# Shaping a minibinder against Staphylococcus RecQ

A tyrosine near the start of a short helix is the landmark of this site on the ATP-dependent DNA helicase RecQ from Staphylococcus. Beside it lie a glycine-bearing loop, a neighbouring helix end and a second tyrosine. Our binder has 64 residues and meets the site with the first of its two helices. Nothing here was measured in a laboratory: structures and outcomes alike are computed predictions.

Target sequence: MILQLKKLLSNEVEVFTTPFKQKATEKVFINTVEGVDRVLFSQLVEVRKKLSDKLTIAPVSIFSDYTLEEFAKRKPASKQDMINIDGVGSYKLKHYCPAFLETIQNYKAKV

Starting binder: SEERERELELFKRRAYKLFDKFTDQVMELLEQNGSFENAKGEIDAAFEKFYREMVRAYEAYRRQ

A model of the two together, with the target as the first chain:
């Protein structure tokens, strides 16, 4: 029993502490649609989740992943920039885009 | 098969962008009208446009 627990903990510590988990995570060819900043994309997904929870609507009803990829690629700085991205219309520009713009601006300021 | 996967991905991108546009229109109509009942005719029209655009996108994909 104790030996089996040590093996389990060893495997968890090994998986946690070693990078041999491996090329797949480091060279995953997530289709890096040309120029998509995946760190920013992940932050935009979190913004979408917060909005969807607050508004009690499905995340896809806010913006699809594909629109968030465009945000992470183009890094729009204004509502005028955002309205030119497919999937952004008048309602979402007014009600949803301010949160995404703030996140993009903050992200760009840290780089 | 890679070409097929790429063409399917392009269709999915178009389809979800159309969906984003449609959901934007629905939310705007609801805000303007206050309820689904008041906006029903306009929502039905927005859905018909969305449907036609989806069919067109699918037909373009199928012709690959």

The landmark is the target's Tyr91, against which binder residues Met27 and Glu31 rest. Further along, the binder's Asp24 and Asp20 make hydrogen bonds, and its Tyr16 lies against the target's Val60, Ser64 and Tyr66. All mutations are in the binder, and each mutant is built from, and compared with, the best design so far.

## 1. E28N and K40R

Binder Glu28 only grazes the target's Ser90 and Tyr91, while Lys40, on the second helix, has no steady contact. With these mutations, predicted affinity holds steady, and the starting design stays. Asn28 hydrogen-bonds to target Ser90 and packs against Tyr91, and Arg40 reaches target Ile2, yet the added contacts bring no clear benefit.

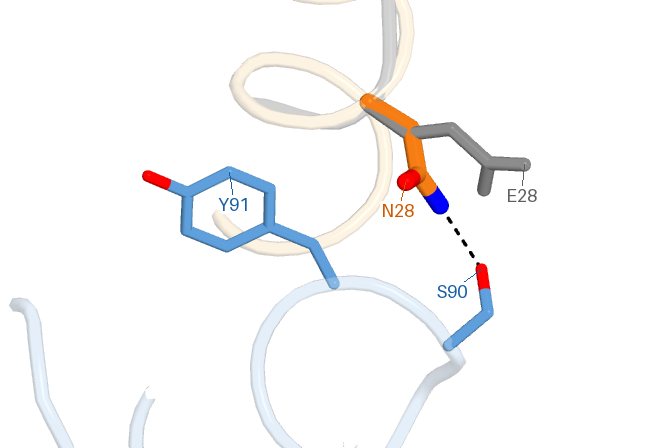
E28N beside target Ser90 and Tyr91, with the old side chain gray, the new one orange and target residues blue. Dashes in these pictures mark polar contacts in a single prediction; the text goes by what most predictions agree on, which may be fewer bonds.

## 2. D20Y and E31H

Binder Asp20 hydrogen-bonds to the target's Ser64 and Thr67, packs against Phe63 and Gly87, and forms a salt bridge with Lys92. Binder Glu31 touches target Tyr91 and hydrogen-bonds to His95. If both are replaced, binding is likely to be far poorer. No reliable pose emerges. A bulky ring probably fits badly into the aspartate's polar niche, though His31 may share the blame.

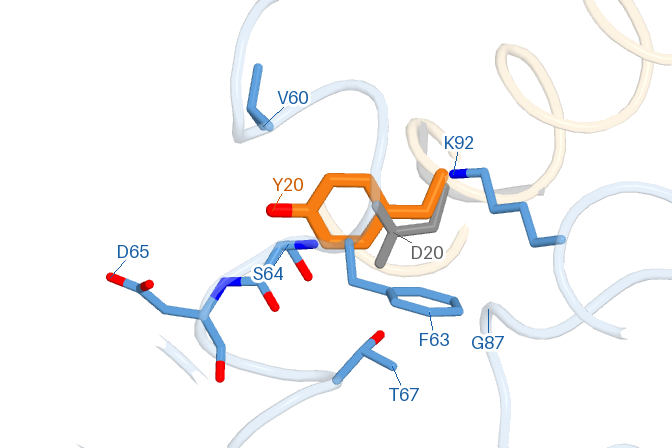
D20Y among target Phe63, Ser64, Thr67, Gly87 and Lys92.

## 3. D20E, M27G and Y51L

Binder Asp20 sits in that same niche, Met27 leans on target Tyr91, and Tyr51 has no steady contact. The predicted call is enhanced binding, making this the best design so far.

The pose shifts. Glu20 keeps the hydrogen bonds to target Ser64 and Thr67 but loses the Lys92 salt bridge, and Gly27 hardly reaches Tyr91. Binder Glu31 gains a salt bridge with target Lys94, while binder Asp24 loses its bond to the backbone of target Gly89. Removing the methionine may let the helix settle differently, but no single mutation can be credited.

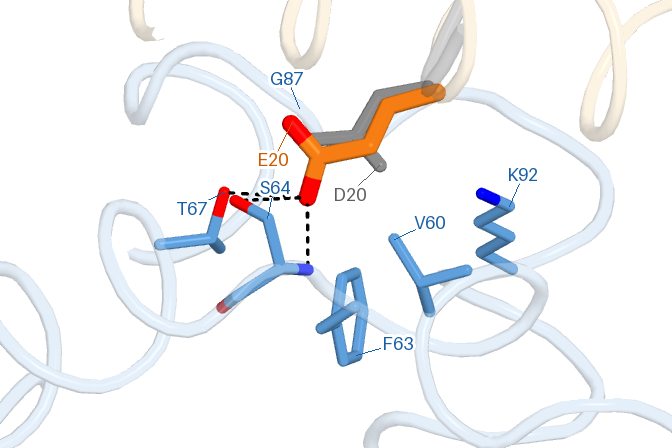
D20E near target Ser64, Thr67, Gly87 and Lys92.

## 4. K12Y, E20L and E31Q

Binder Lys12 brushes target Tyr66, Glu20 bonds to target Ser64 and Thr67, and Glu31 pairs with target Lys94 and His95. As a result of these mutations, much predicted affinity is lost. The binder cannot be placed with confidence. Leucine's side chain cannot hydrogen-bond and glutamine cannot form a salt bridge, so two polar attachments may fail together.

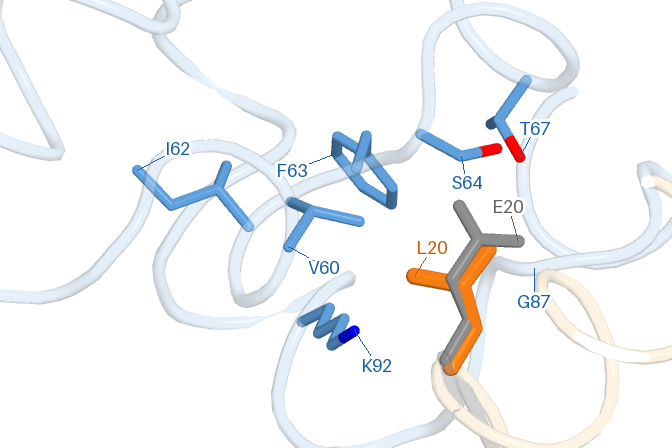
E20L among target Phe63, Ser64, Thr67 and Lys92.

## 5. E9W and D24P

Binder Glu9 hydrogen-bonds to target Tyr66, and Asp24 bonds to the backbone of target Ser90, Tyr91 and Lys92. What this pair produces is much weaker predicted binding, with no dependable pose. Asp24 appears to cap the start of a target helix, where exposed backbone NH groups welcome a carboxylate. Proline cannot do that and tends to kink its own helix, although the tryptophan could also contribute.

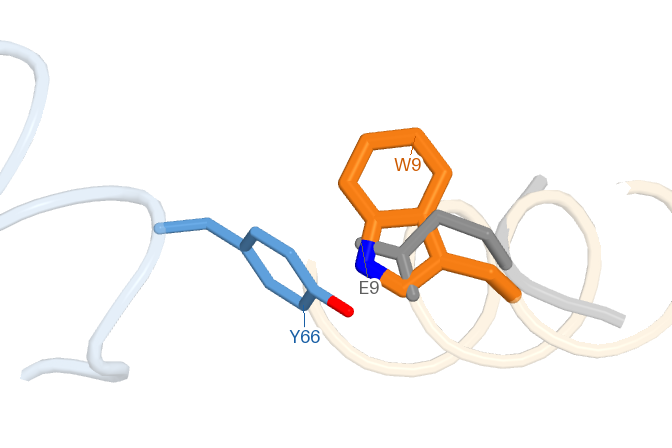
E9W beside target Tyr66.

## 6. E28N and Y58F

In the shifted pose, binder Glu28 packs against target Tyr91, while Tyr58 grazes target Gln4. With these two mutations, predicted affinity rises, and both are carried forward.

The binder moves again. Asn28 hydrogen-bonds to target Ser90 and the Tyr91 backbone, and Phe58 packs against target Leu8. A short amide suits the polar helix end, and phenylalanine suits a leucine neighbour. Since E28N brought no gain in the first mutant, the benefit may depend on Phe58 or on the mutations already adopted.

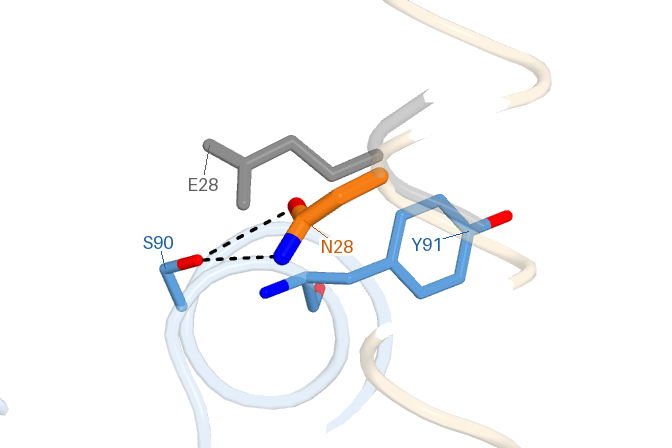
E28N next to target Ser90 and Tyr91.

## 7. G27M and N28E

Binder Gly27 scarcely touches target Tyr91, and Asn28 bonds to target Ser90 and the Tyr91 backbone. If both revert to their starting identities, binding is likely to be far poorer. No trustworthy pose is found. The starting design accommodates both residues, so the likely lesson concerns context: the repositioned helix may no longer have room for the longer side chains.

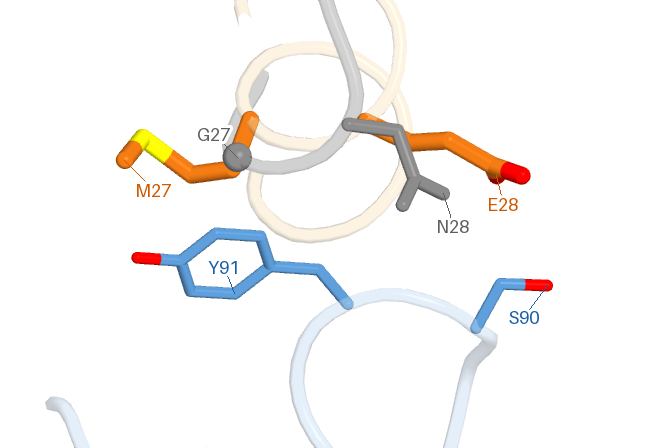
N28E and G27M beside target Ser90 and Tyr91.

## 8. E9M and E31A

Binder Glu9 bonds to target Tyr66 at one end of the interface, and Glu31 holds target Lys94 and His95 at the other. The prediction is sharply reduced binding. In an altered pose, Met9 only skims Tyr66 and Ala31 has no lasting contact. Losing polar attachments at both ends plausibly loosens the whole helix.

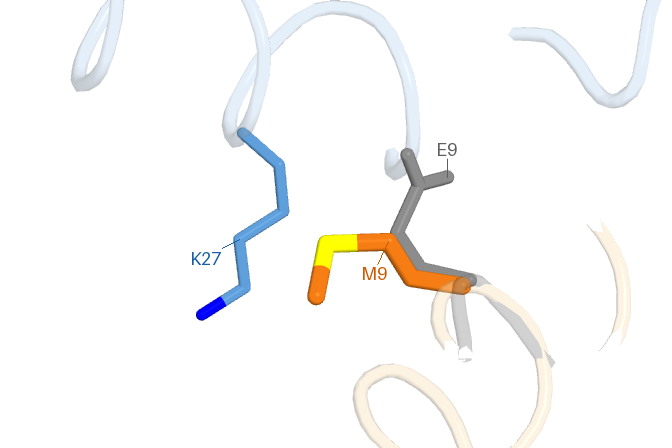
E9M with target Lys27.

## 9. G27L and E31R

Binder Gly27 lies just within reach of target Tyr91, and Glu31 pairs with target Lys94 and His95. As a result of these mutations, predicted affinity drops steeply, and the pose becomes uncertain. Arginine would face the like charge of Lys94, while leucine may crowd Tyr91. Either could be enough.

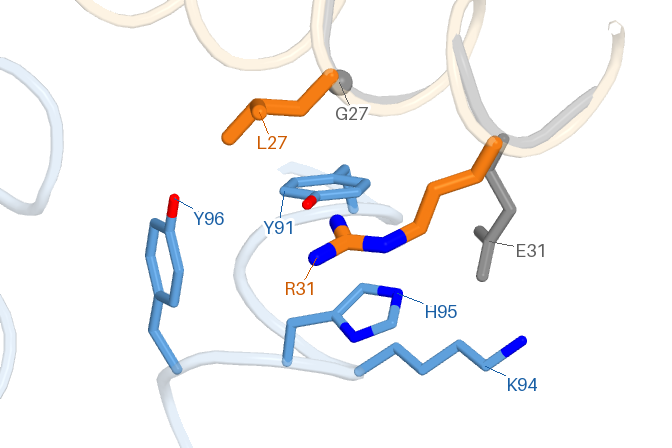
E31R and G27L near target Tyr91, Lys94, His95 and Tyr96.

## 10. K17L and E53Q

Binder Lys17 now forms a salt bridge with target Asp86, and Glu53 has no steady contact. What these mutations produce is tighter predicted binding, and the mutant becomes the best design so far.

Leu17 packs against target Asp86, Gln53 stays out of contact, and a shift in pose brings binder Glu20 against target Phe63. The salt bridge is evidently dispensable here, perhaps because exposed ion pairs compete with water. Leucine also favors helices, but its contribution cannot be separated from that of Gln53.

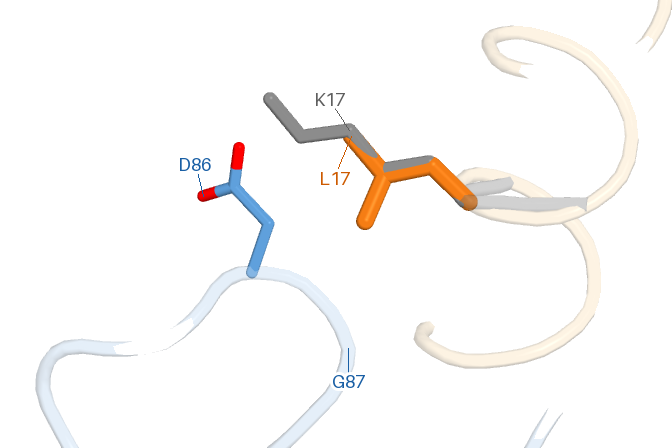
K17L beside target Asp86 and Gly87.

## 11. K21N, R56Q and E59R

Binder residues Lys21, Arg56 and Glu59 make no steady contact with the target. With all three changed, predicted affinity holds level, and the mutations are not kept. The pose shifts, but only Asn21 even brushes the target, at Gly87. These positions probably contribute little to the interface.

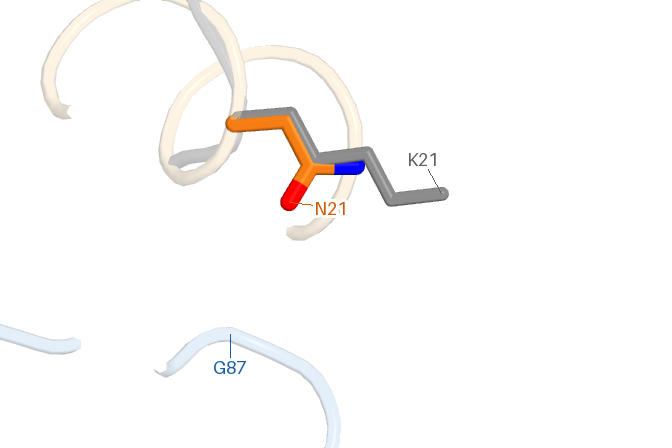
K21N near target Gly87.

## 12. R6S and D24Y

Binder Arg6 has no lasting contact, whereas Asp24 caps the target's Ser90 to Lys92 backbone. If these mutations are made, binding is likely to be much poorer. The model finds no convincing placement. Tyr24 is the likelier cause, since a large, neutral ring is a poor substitute for a compact carboxylate.

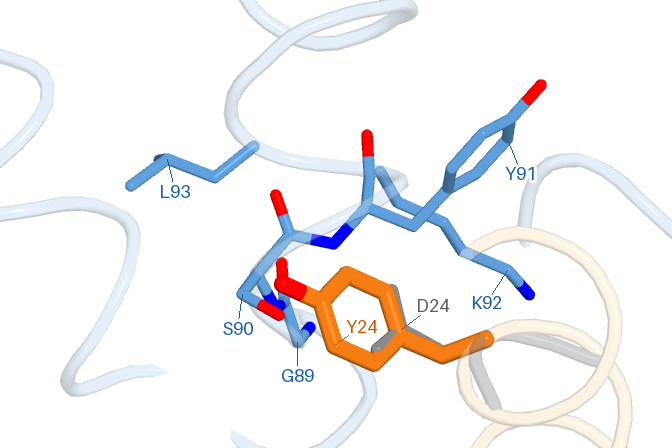
D24Y against target Gly89, Ser90, Tyr91, Lys92 and Leu93.

## 13. E9L, R13Q and G27Q

Binder Glu9 and Arg13 both touch target Tyr66, and Gly27 grazes target Tyr91. The predicted call is greatly reduced binding, without a reliable pose. Leu9 gives up a hydrogen bond, Gln13 offers a shorter packing surface, and Gln27 adds bulk. The surroundings of both target tyrosines change at once, so the cause remains unresolved.

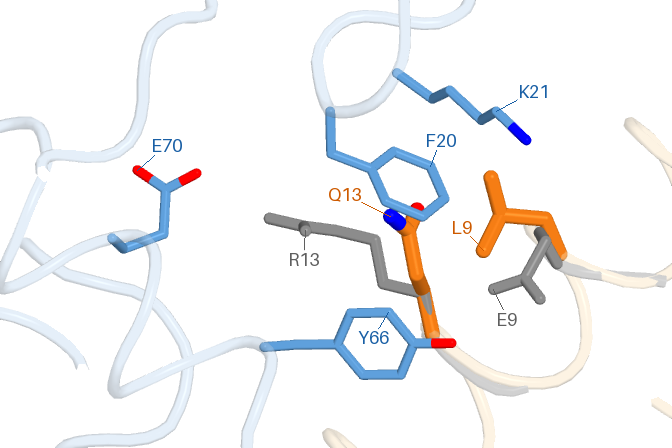
R13Q and E9L near target Phe20, Lys21, Tyr66 and Glu70.

## 14. E20D, G27M and N33Y

Binder Glu20 bonds to target Ser64 and Thr67, Gly27 skims target Tyr91, and Asn33 has no steady contact. As a result of these mutations, a large share of predicted affinity is lost.

The new contacts look attractive. Asp20 regains the salt bridge with target Lys92, Met27 packs against Tyr91, and binder Asp24 recovers its bond to target Gly89, while Tyr33 stays clear. In the shifted pose, however, binder Glu31 loses its salt bridge with target Lys94. This largely undoes the third mutant's changes, suggesting that how the helix sits matters more than how many contacts it makes.

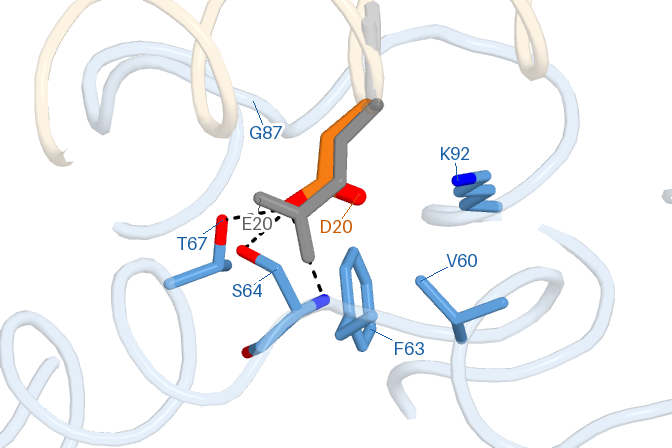
E20D among target Phe63, Ser64, Thr67, Gly87 and Lys92.

## 15. L18I and K21N

Neither Leu18 nor Lys21 of the binder touches the target steadily. What these mutations produce is essentially unaltered predicted binding, so the best design so far stands. Ile18 stays out of contact and Asn21 again grazes target Gly87, apparently too lightly to matter.

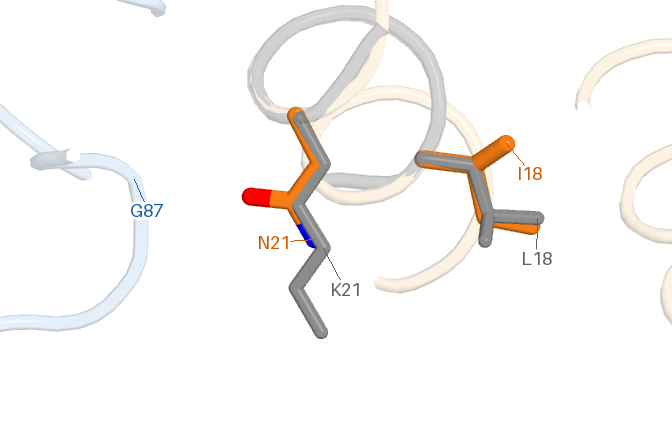
K21N and L18I with target Gly87.

## 16. E9S, L10I and E31L

Binder Glu9 bonds to target Tyr66, Leu10 has no steady contact, and Glu31 pairs with target Lys94 and His95. With these mutations, predicted affinity falls sharply, and no secure pose remains. Serine may be too short to reach Tyr66, and leucine offers Lys94 no charge. As in the eighth mutant, both terminal attachments are altered together.

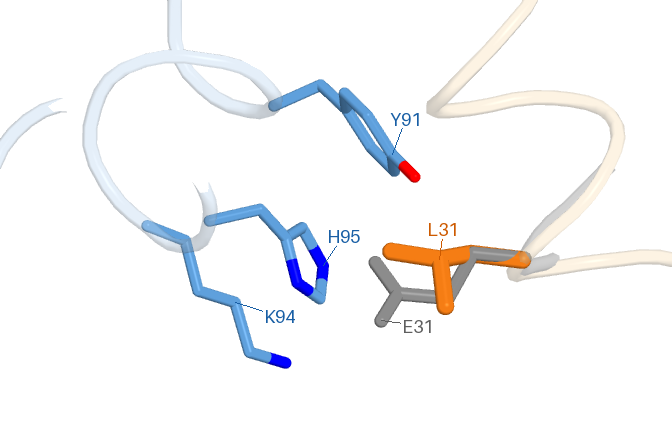
E31L near target Tyr91, Lys94 and His95.

## 17. E20Q and D24H

Binder Glu20 bonds to target Ser64 and Thr67, and Asp24 to the target's Ser90 to Lys92 backbone. If both are exchanged, binding is likely to be far poorer. The binder has no well-defined pose. Glutamine and histidine can both hydrogen-bond, so polarity alone seems insufficient: charge or exact shape probably matters at one or both positions.

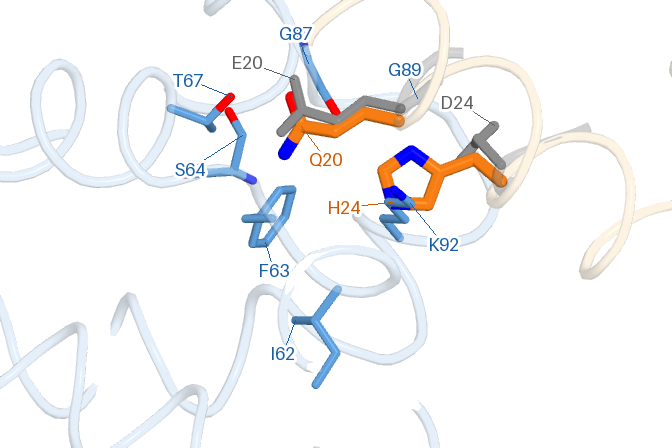
E20Q and D24H among target Ser64, Thr67, Gly87, Gly89 and Lys92.

## 18. K40R and R56Q

Binder Lys40 and Arg56, both on the second helix, have no steady target contact. The prediction is no real change in binding, and the mutations are set aside. Neither new residue engages the target. A shift brings binder Tyr16 against target Phe16, without evident benefit.

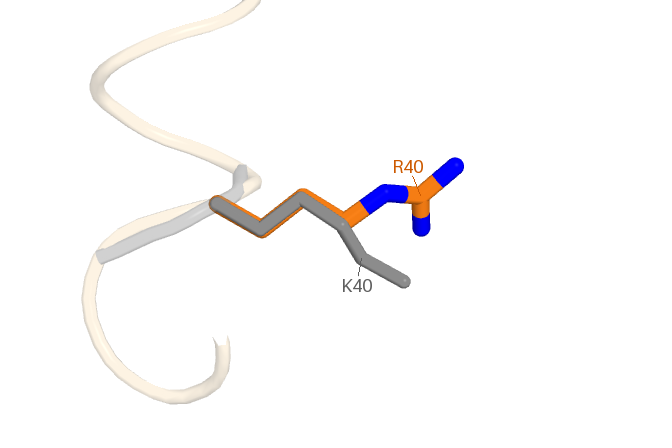
K40R, with no target residue close enough to be drawn.

## What this target wants

The best design overall is the tenth mutant, carrying K17L, D20E, M27G, E28N, Y51L, E53Q and Y58F. Its modelled interface is confident, and it is predicted to bind far better than the starting design.

Final binder: SEERERELELFKRRAYLLFEKFTDQVGNLLEQNGSFENAKGEIDAAFEKFLRQMVRAFEAYRRQ

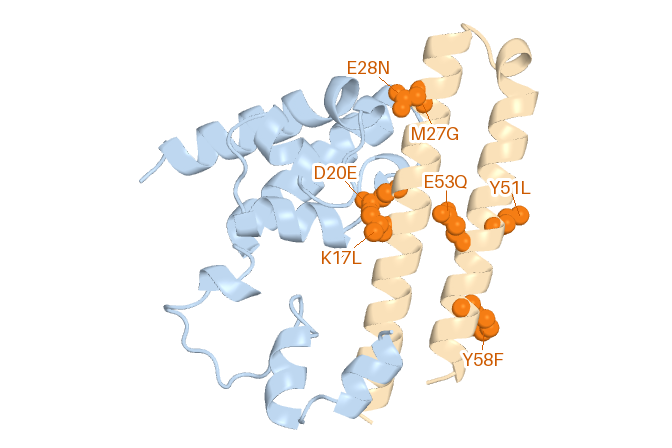
The final complex, with the target pale blue, the binder pale orange and the side chains that differ from the start as orange spheres.

The predictions favor a helix that presents a row of acidic side chains. Binder Glu20 bonds to target Ser64 and Thr67, Asp24 caps the target's Ser90 to Lys92 backbone, and Glu31 meets target Lys94 and His95. At the far end, binder Glu9 bonds to target Tyr66.

Around target Tyr91, the predictions favor small binder residues: glycine at 27 and asparagine at 28. Binder Leu17 is accepted against target Asp86. Binder Tyr16 and Phe19 cover target Val60, and Thr23 bonds to target Lys92, though none of these three was varied. Binder positions 18, 21, 40, 56 and 59 tolerate the substitutions tried.

The predictions argue against removing the acid at binder position 9, 20, 24 or 31, and against restoring bulk at 27 once the helix has settled. Because every mutant combines mutations, these preferences are inferences from recurring patterns.